The target is a YozE SAM-like domain-containing protein from Eubacterium.

Target sequence: MGEKVLFKEWLCARYSGDASYFGDLAKDVAEDKGFPDDGSADDFISYIESQGASEEALKVMSDAYALFMKGDN

Starting antibody Fv, with VH and VL each numbered sequentially: VH: QVQLVQSGAEVKKPGASVKVSCKGSGYSFDGHPIHWVRQAPGQRLEWIGEIYPLDSTTKYNQKFKGRVTLTVDISASTAYMELSSLRSEDTAVYYCARTLFIRSRTLSIWGQGTLVTVSS VL: DVVMTQSPLSLPVTPGEPASISCRSSQSLVNEYGVNFLNWYLQKPGQSPQLLIYGASNRASGVPDRFSGSGSGTDFTLKISRVEAEDVGVYYCMQNLQSHLTFGQGTKVEIK

Here is the predicted structure of the unmutated complex.
Amino acid sequence: MGEKVLFKEWLCARYSGDASYFGDLAKDVAEDKGFPDDGSADDFISYIESQGASEEALKVMSDAYALFMKGDN
Amino acid sequence: QVQLVQSGAEVKKPGASVKVSCKGSGYSFDGHPIHWVRQAPGQRLEWIGEIYPLDSTTKYNQKFKGRVTLTVDISASTAYMELSSLRSEDTAVYYCARTLFIRSRTLSIWGQGTLVTVSS
Amino acid sequence: DVVMTQSPLSLPVTPGEPASISCRSSQSLVNEYGVNFLNWYLQKPGQSPQLLIYGASNRASGVPDRFSGSGSGTDFTLKISRVEAEDVGVYYCMQNLQSHLTFGQGTKVEIK
């Protein structure tokens, strides 16, 4: 019953200050008003694919979501 | 804090080559394509090409094919553009720019520009 | 190559008044997902271009909300609701649907 942590919020809070692939992703997501507030990995990957993301950016999104789901928040 | 810093102005004679550098900082250099764009005096911006640093894959504007070479040095976080067989019409400001991460062809951060003057 | 055509090419404005710039492409900039691959840039005097709008209508980080973009397909518009002195410079549209990026001619906005 506790408050659900959304992937976008987790990603941006944890990584926006990093000079890393996850940091680069987090910065872009934080500035994208069209980025889905909530969804599955497929929802987020499909969204950035529609926006012209590279294959590497798709992989980084997938890896970030996998880390989020392991509960290593 | 994300920045692209380019090498200084160059004066060249026709027929020479020029190599302009573009050093990136504050981000994962190898994950963002670097584009090169030039602007001759009073003219529109003109795309030269792009390089993806991770695998050095390049794409070039056909207009420059055979005269331009794009390279990177990942360990130095630096991209290079070399333009050969210079002509007076190559006089321009040359810019590097990197893309957004989730929008791979959206040029978001630009270097300060490098004036290349070609005169006899 | 996709040809980008801007109008007007010169736009003298009075501070506080609205301004509008048109950009037309020779082919549709919409991908199969309905996303428009059209960006707007401002080049202030003596400066590098800076991103204002991406995806036809999304303001880049730090861009004031007096700037707005609209349009779809082949016809796009940039509007400035109230022009300020700091808005002078040359505005460019650019298509990024194709790898070969192409820019419009530019619209010079200046205070009259």

All structures here are computed rather than measured, so read every effect on binding as a prediction.

The first candidate carries VL N31R, and the modelled interaction gets much weaker. In CDR-L1, the asparagine hydrogen-bonds to the backbone of target S50. Arginine finds no lasting partner, while VL V35 loses target Q51 and VL F37 loses target G52. A short polar side chain probably fits this close approach better than a long, charged one. The starting design remains the incumbent.

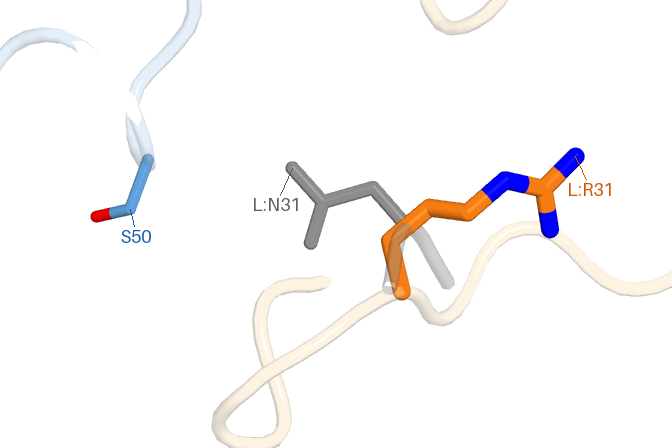
VL N31R beside target S50, with the old side chain in gray, the new one in orange and the target in blue. The close-ups each come from a single predicted structure, whose polar contacts are dashed; the text goes by what most predictions agree on, which may be fewer bonds.

VH I102Y, in CDR-H3, is predicted to be advantageous. Isoleucine lies against target D28, D32 and I48, and its backbone hydrogen-bonds to target D28 and A53. Tyrosine keeps all of this, reaches target L25 and V29, and adds a hydrogen bond to target D32. Neighbouring VH F101 also settles against target D28. The ring seems to fill more of a hydrophobic patch while its hydroxyl satisfies the acidic edge. This candidate becomes the incumbent.

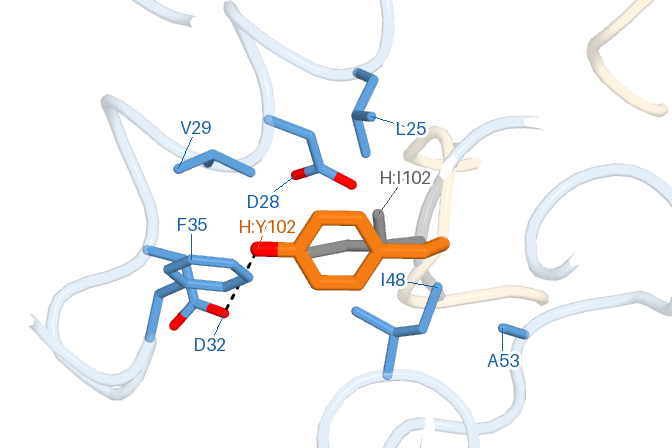
VH I102Y among target L25, D28, V29, D32, F35, I48 and A53.

With VH D30I in CDR-H1, the modelled interaction gets weaker. Aspartate both touches target Y21 and hydrogen-bonds to it, whereas isoleucine can only touch it. VH S28 also loses hydrogen bonds to target S20 and D24, and VH Y52 leaves target E56. The aspartate, which stays, may help hold its loop in position.

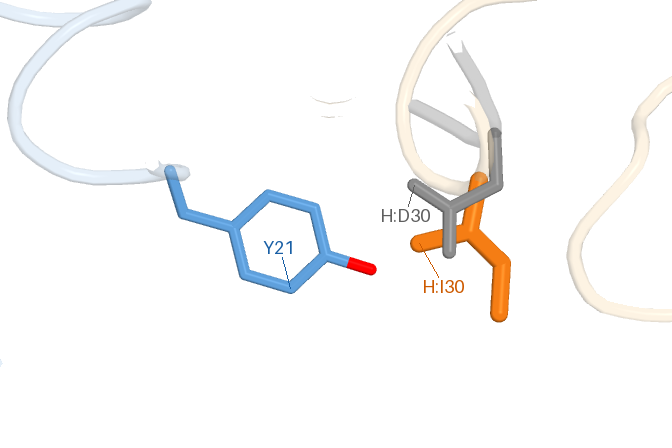
VH D30I next to target Y21.

Combining the reversion VH Y102I with VH R103H is predicted to be damaging. Isoleucine gives up target L25 and V29 along with the hydrogen bond to target D32. Histidine still rests against target Q51, but replaces arginine's salt bridge to target D32 with a hydrogen bond. Poorer filling and reduced charge pairing could both contribute, and neither substitution is kept.

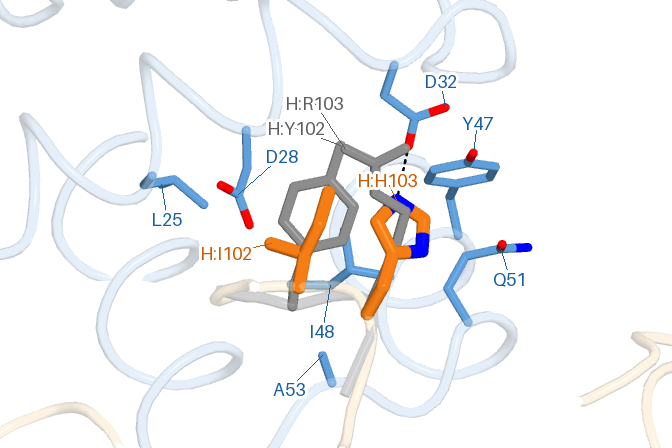
VH Y102I and VH R103H with target L25, D28, D32, Y47, I48, Q51 and A53.

Next comes VH G31S in CDR-H1, which weakens the modelled interaction. Glycine only grazes target Y21, while serine makes fuller contact and hydrogen-bonds to target D24. These gains do not explain the result. Perhaps the loop needs a backbone shape that glycine adopts more easily. The incumbent keeps its glycine.

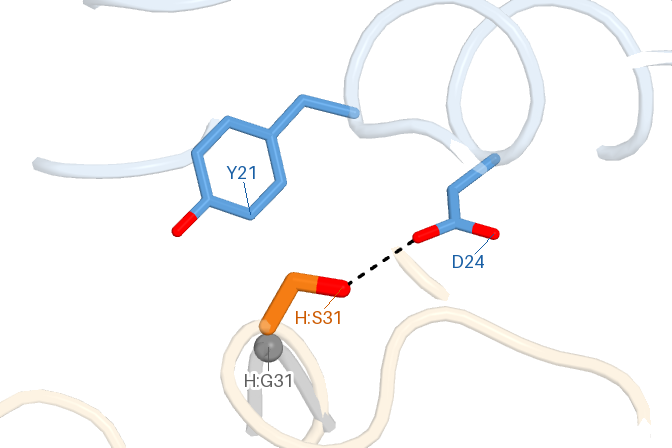
VH G31S near target Y21 and D24.

A candidate with VH Y52F, VH Y102I and VL E32K gives a weaker modelled interaction. In CDR-H2, phenylalanine meets target E56 as tyrosine does, and neither residue at VL position 32 engages the target steadily. The clearest loss is at VH position 102, which again gives up target L25, V29 and the hydrogen bond to D32. That is a plausible cause, though the accompanying substitutions may matter too. The incumbent stands.

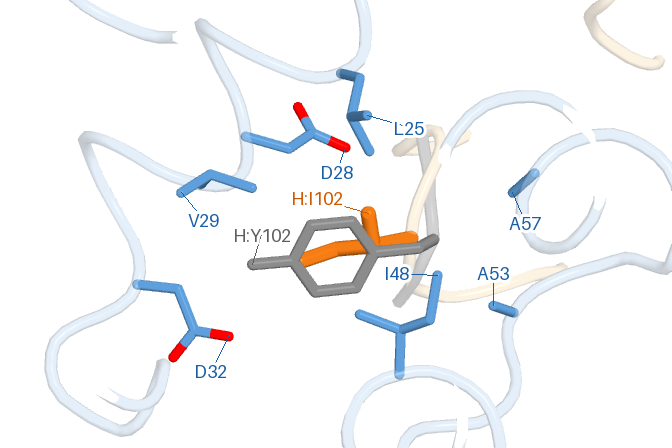
VH Y102I with target L25, D28, V29, D32, I48, A53 and A57.

Together, VH S28T, VH Y102I and VL Q98E are predicted to be severely damaging. Threonine keeps contact with target Y21 and a side-chain hydrogen bond to target D24, but lacks serine's bond to target S20 and its backbone bond to target D24. Isoleucine loses the tyrosine's extra reach and, this time, the backbone pairing with target A53. VL position 98, in CDR-L3, has no stable partner on the target before or after. The cost cannot be divided among the substitutions, and all are dropped.

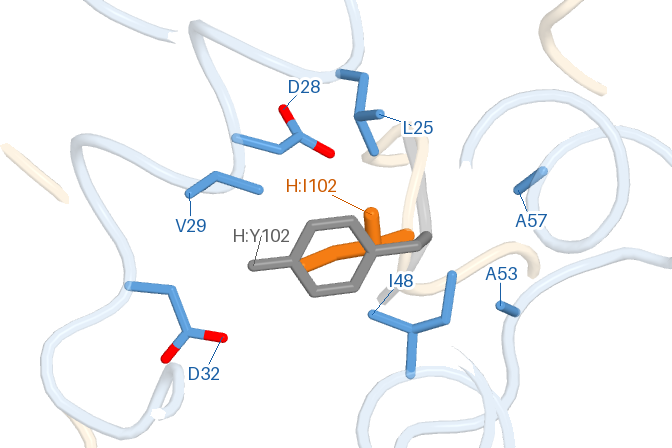
VH Y102I facing target L25, D28, V29, D32, I48, A53 and A57.

With VH S28T, VH D55L and VL H100P, the modelled interaction gets stronger. Here threonine retains the hydrogen bonds to the target S20 backbone and to target D24, although its own backbone bond to D24 is absent. In CDR-H2, leucine brushes target E56, and VH Y52 shifts from target E56 to S54. Removing an aspartate near an acidic surface may ease repulsion. VL position 100 makes no lasting target contact as either residue. No single substitution can take the credit, and all three enter the incumbent.

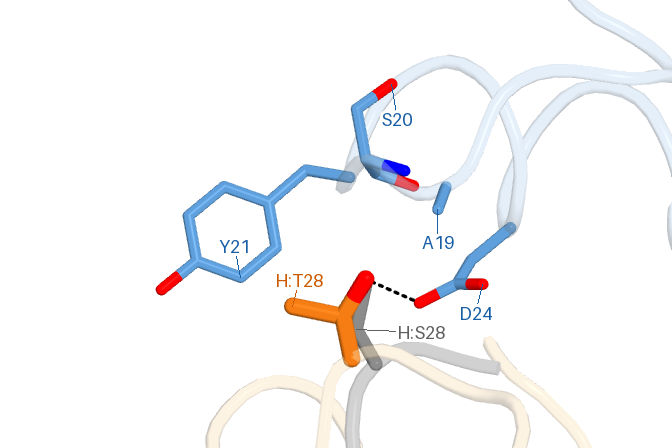
VH S28T beside target A19, S20, Y21 and D24.

VH L55H is predicted to be tolerated, with essentially no change. Histidine, like leucine, makes only glancing contact with target E56. Their different shapes and polarities probably matter little because this position sits at the rim of the interface. Leucine stays in the incumbent.

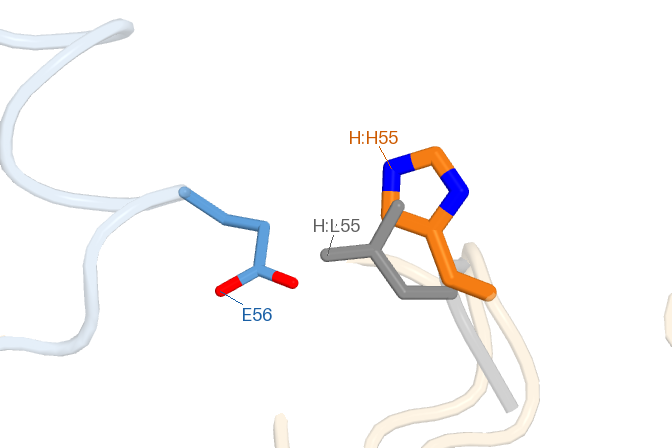
VH L55H near target E56.

Pairing VH L55Y with VH Y102R makes the modelled interaction far weaker. The antibody cannot be placed reliably on the target, so there are no new contacts to interpret. In the incumbent, VH Y102 lies against hydrophobic target L25, V29 and I48, where burying arginine's charge could be costly despite the nearby aspartates. An effect of VH Y55 cannot be excluded, and the pair is discarded.

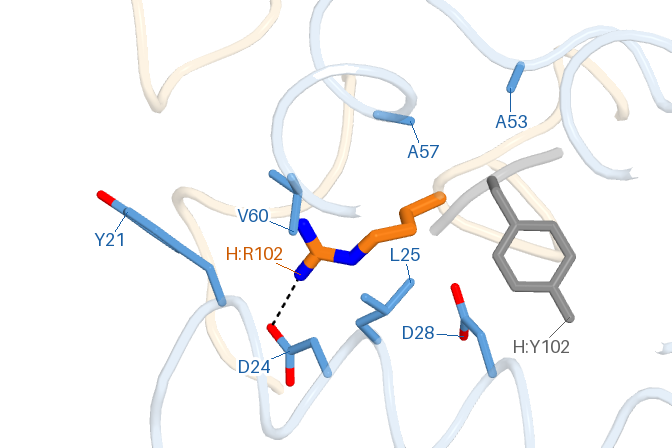
VH Y102R with target Y21, D24, L25, D28, A53, A57 and V60.

VH H32N with VL S61N is predicted to be highly damaging. In CDR-H1, histidine hydrogen-bonds to target D24, which asparagine hardly reaches. Farther away, VH R103 loses its hydrogen bond to target Y47. In CDR-L2, serine and asparagine both just skim target E31. The VH substitution therefore looks the likelier cause, although it is not tested alone. The incumbent is unchanged.

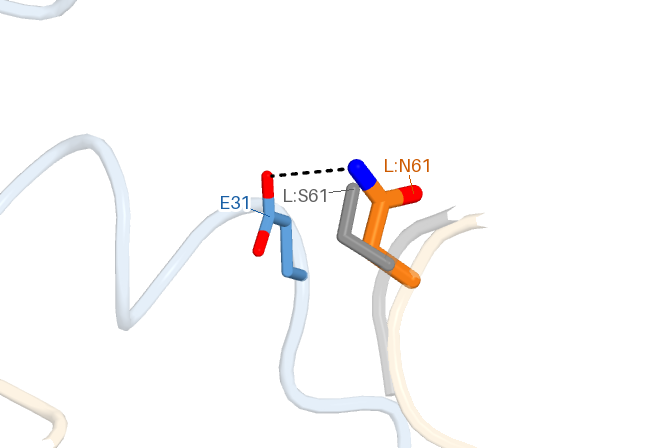
VL S61N beside target E31.

When VH L55R, VL Y33T and VL V35Y come together, the modelled interaction gets much weaker. Arginine gains a salt bridge to target E55, and threonine preserves contact with target S50. The tyrosine at VL position 35 meets target Q51, whereas valine meets S50. Meanwhile, target G52 loses its backbone pairing with VH S104 and its contact with VL F37. Reshaping CDR-L1 may disturb the fit around this target loop by more than a salt bridge can repay. None of the three is carried forward.

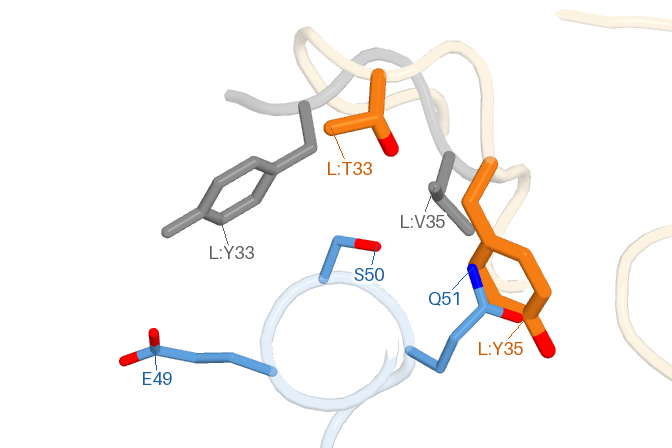
VL V35Y and VL Y33T with target E49, S50 and Q51.

VH T28N leaves the modelled interaction about as strong as before. Asparagine maintains contact with target Y21 and a hydrogen bond to target D24. The bond to the target S20 backbone disappears, as does the one between VH H32 and target D24, suggesting that neither is indispensable. A small polar residue able to reach target D24 seems sufficient here. The incumbent retains threonine.

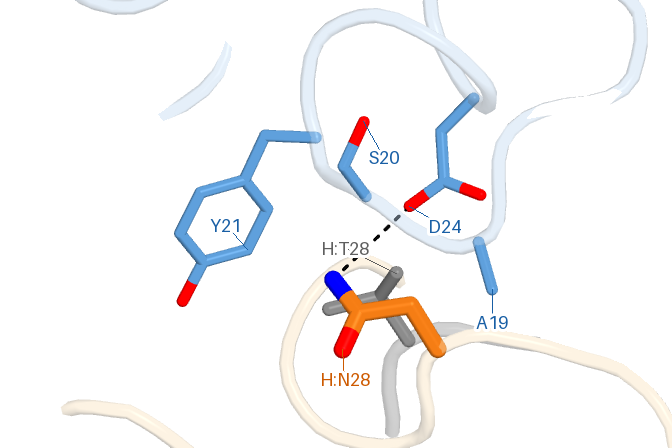
VH T28N alongside target A19, S20, Y21 and D24.

The combination of VH P33Y and VH L100Q is predicted to be advantageous. In CDR-H1, proline has no steady hold on the target, while tyrosine rests against target S54. In CDR-H3, glutamine stays at the fringe of target D28, as leucine does. Elsewhere, VH T28 gains a backbone hydrogen bond to target D24, VH Y52 returns from target S54 to E56, and VL Y33 hydrogen-bonds to target E49. The benefit may come from the new aromatic contact, a wider settling of the interface, or both. The two substitutions join the incumbent together.

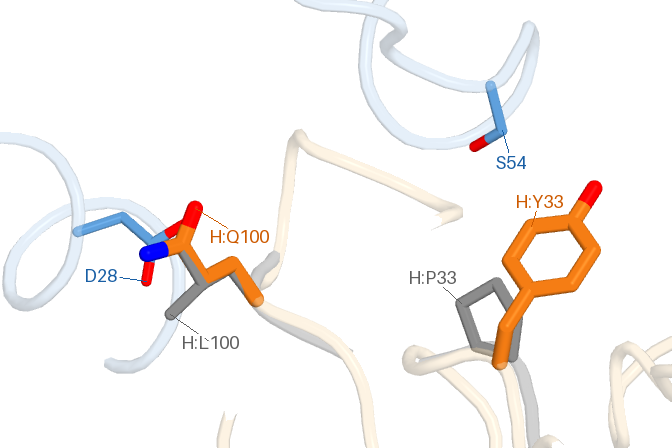
VH P33Y and VH L100Q with target D28 and S54.

Under VH H32D, the modelled interaction weakens. Histidine in this incumbent lies against target D24, but aspartate keeps no stable contact, plausibly because the negative charges repel. VH Y102 also trades target V29 for A53, VH L55 leaves target E56, and VL Y33 loses its bond to target E49. Together with the earlier asparagine candidate, this suggests that the histidine ring fits here in a way smaller polar groups do not. Histidine stays.

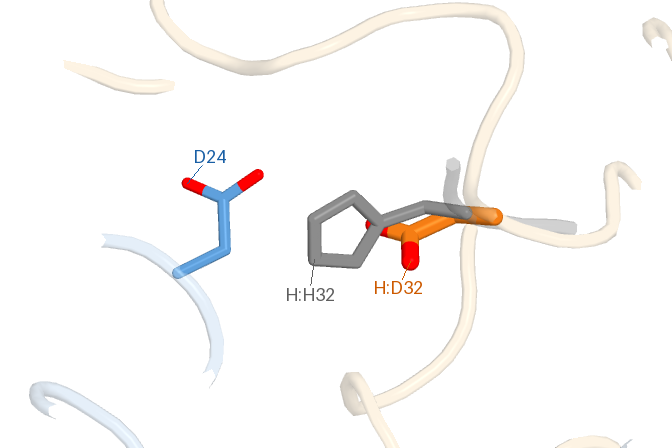
VH H32D next to target D24.

A candidate bearing VH L54D, VH F101M and VH Y102P is predicted to be severely damaging. No dependable bound arrangement emerges, so any explanation rests on the incumbent. There, VH L54 lightly touches target Y21, while VH F101 nestles among target Y21, D24, L25, D28, A57 and V60. The CDR-H3 substitutions remove adjacent aromatic rings, and proline also lacks the backbone NH needed to donate a hydrogen bond. This probably dismantles the centre of the interface, and the candidate is set aside.

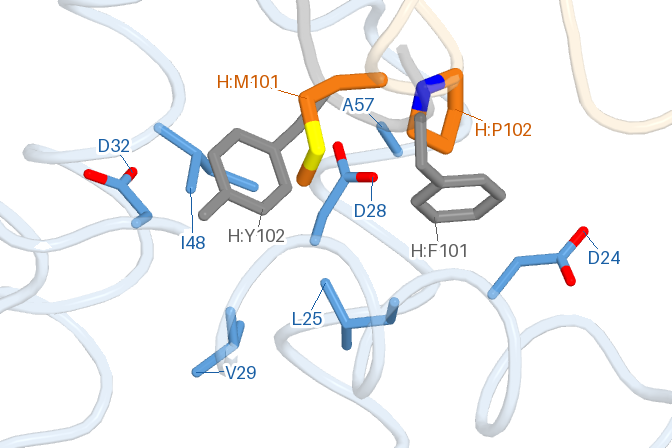
VH Y102P and VH F101M overlaid on the incumbent's pose, with target D24, L25, D28, V29, D32, I48 and A57.

VH D30F makes the modelled interaction weaker. Phenylalanine contacts target Y21 but cannot reproduce aspartate's hydrogen bond. VH T28 also loses its bond to target S20 and its backbone bond to target D24. Isoleucine behaves similarly at this position, so hydrophobic contact, whether aliphatic or aromatic, seems a poor replacement for the polar link. Aspartate is retained.

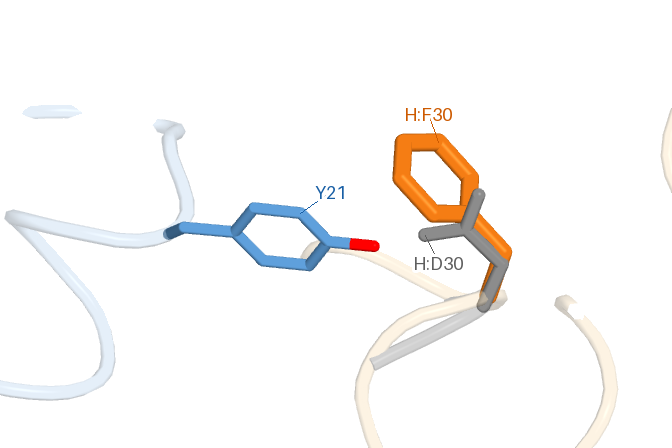
VH D30F beside target Y21.

With VH F101G and VH R103D, the modelled interaction gets far weaker. Glycine keeps the backbone hydrogen bond to target D28 but loses everything the ring touches. Aspartate forfeits arginine's salt bridge to target D32 and hydrogen bonds to target Y47 and Q51, and only skirts target Q51, G52 and A53. Between them, VH Y102 switches its backbone pairing from target A53 to S54. An unfilled hydrophobic patch and a reversed charge probably both contribute. The incumbent stands.

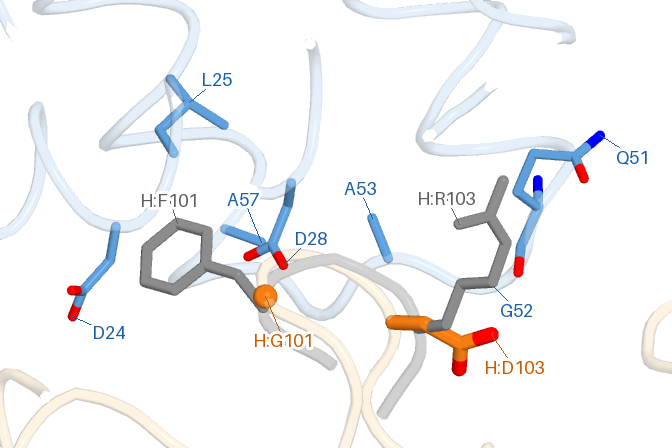
VH F101G and VH R103D with target D24, L25, D28, Q51, G52, A53 and A57.

The best design overall carries VH S28T, P33Y, D55L, L100Q and I102Y, together with VL H100P. Its predicted interaction is far stronger than that of the starting design, and its interface is modelled with confidence.

Final sequence: VH: QVQLVQSGAEVKKPGASVKVSCKGSGYTFDGHYIHWVRQAPGQRLEWIGEIYPLLSTTKYNQKFKGRVTLTVDISASTAYMELSSLRSEDTAVYYCARTQFYRSRTLSIWGQGTLVTVSS VL: DVVMTQSPLSLPVTPGEPASISCRSSQSLVNEYGVNFLNWYLQKPGQSPQLLIYGASNRASGVPDRFSGSGSGTDFTLKISRVEAEDVGVYYCMQNLQSPLTFGQGTKVEIK

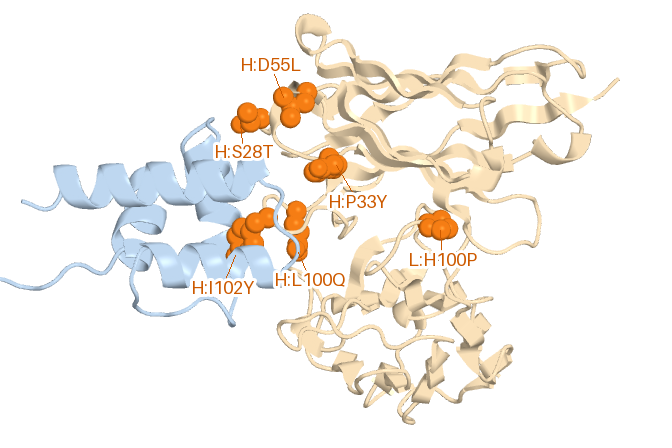
The final complex, with the target in pale blue, the binder in pale orange and the side chains that differ from the start as orange spheres.

The predictions favor a binder built around an aromatic pair in CDR-H3. VH F101 covers target Y21, L25, A57 and V60, while VH Y102 covers target L25, V29 and I48 and hydrogen-bonds to target D32. That tyrosine is the only retained substitution whose predicted benefit is shown in isolation. Beside it, the long, positive VH R103 suits target D32, Y47 and Q51. Backbone hydrogen bonds to target D28, G52 and A53 appear to keep the loop aligned.

Around target Y21 and D24, the preferred CDR-H1 has a small polar residue at VH position 28, followed by VH D30, G31 and H32. Along target E49 to G52, the predictions favor keeping VL N31, Y33, V35 and F37. VH position 55 accepts leucine or histidine, and VH Y33 adds contact with target S54, though its support comes only in combination with VH Q100.

The modelled results argue against hydrophobic residues at VH position 30, serine at VH position 31, aspartate at VH position 32 and arginine at VL position 31. The combined substitutions also caution against removing the CDR-H3 rings or replacing VH R103. An added hydrogen bond or salt bridge is no guarantee of a predicted gain, so judge each by how well the rest of the interface keeps its fit.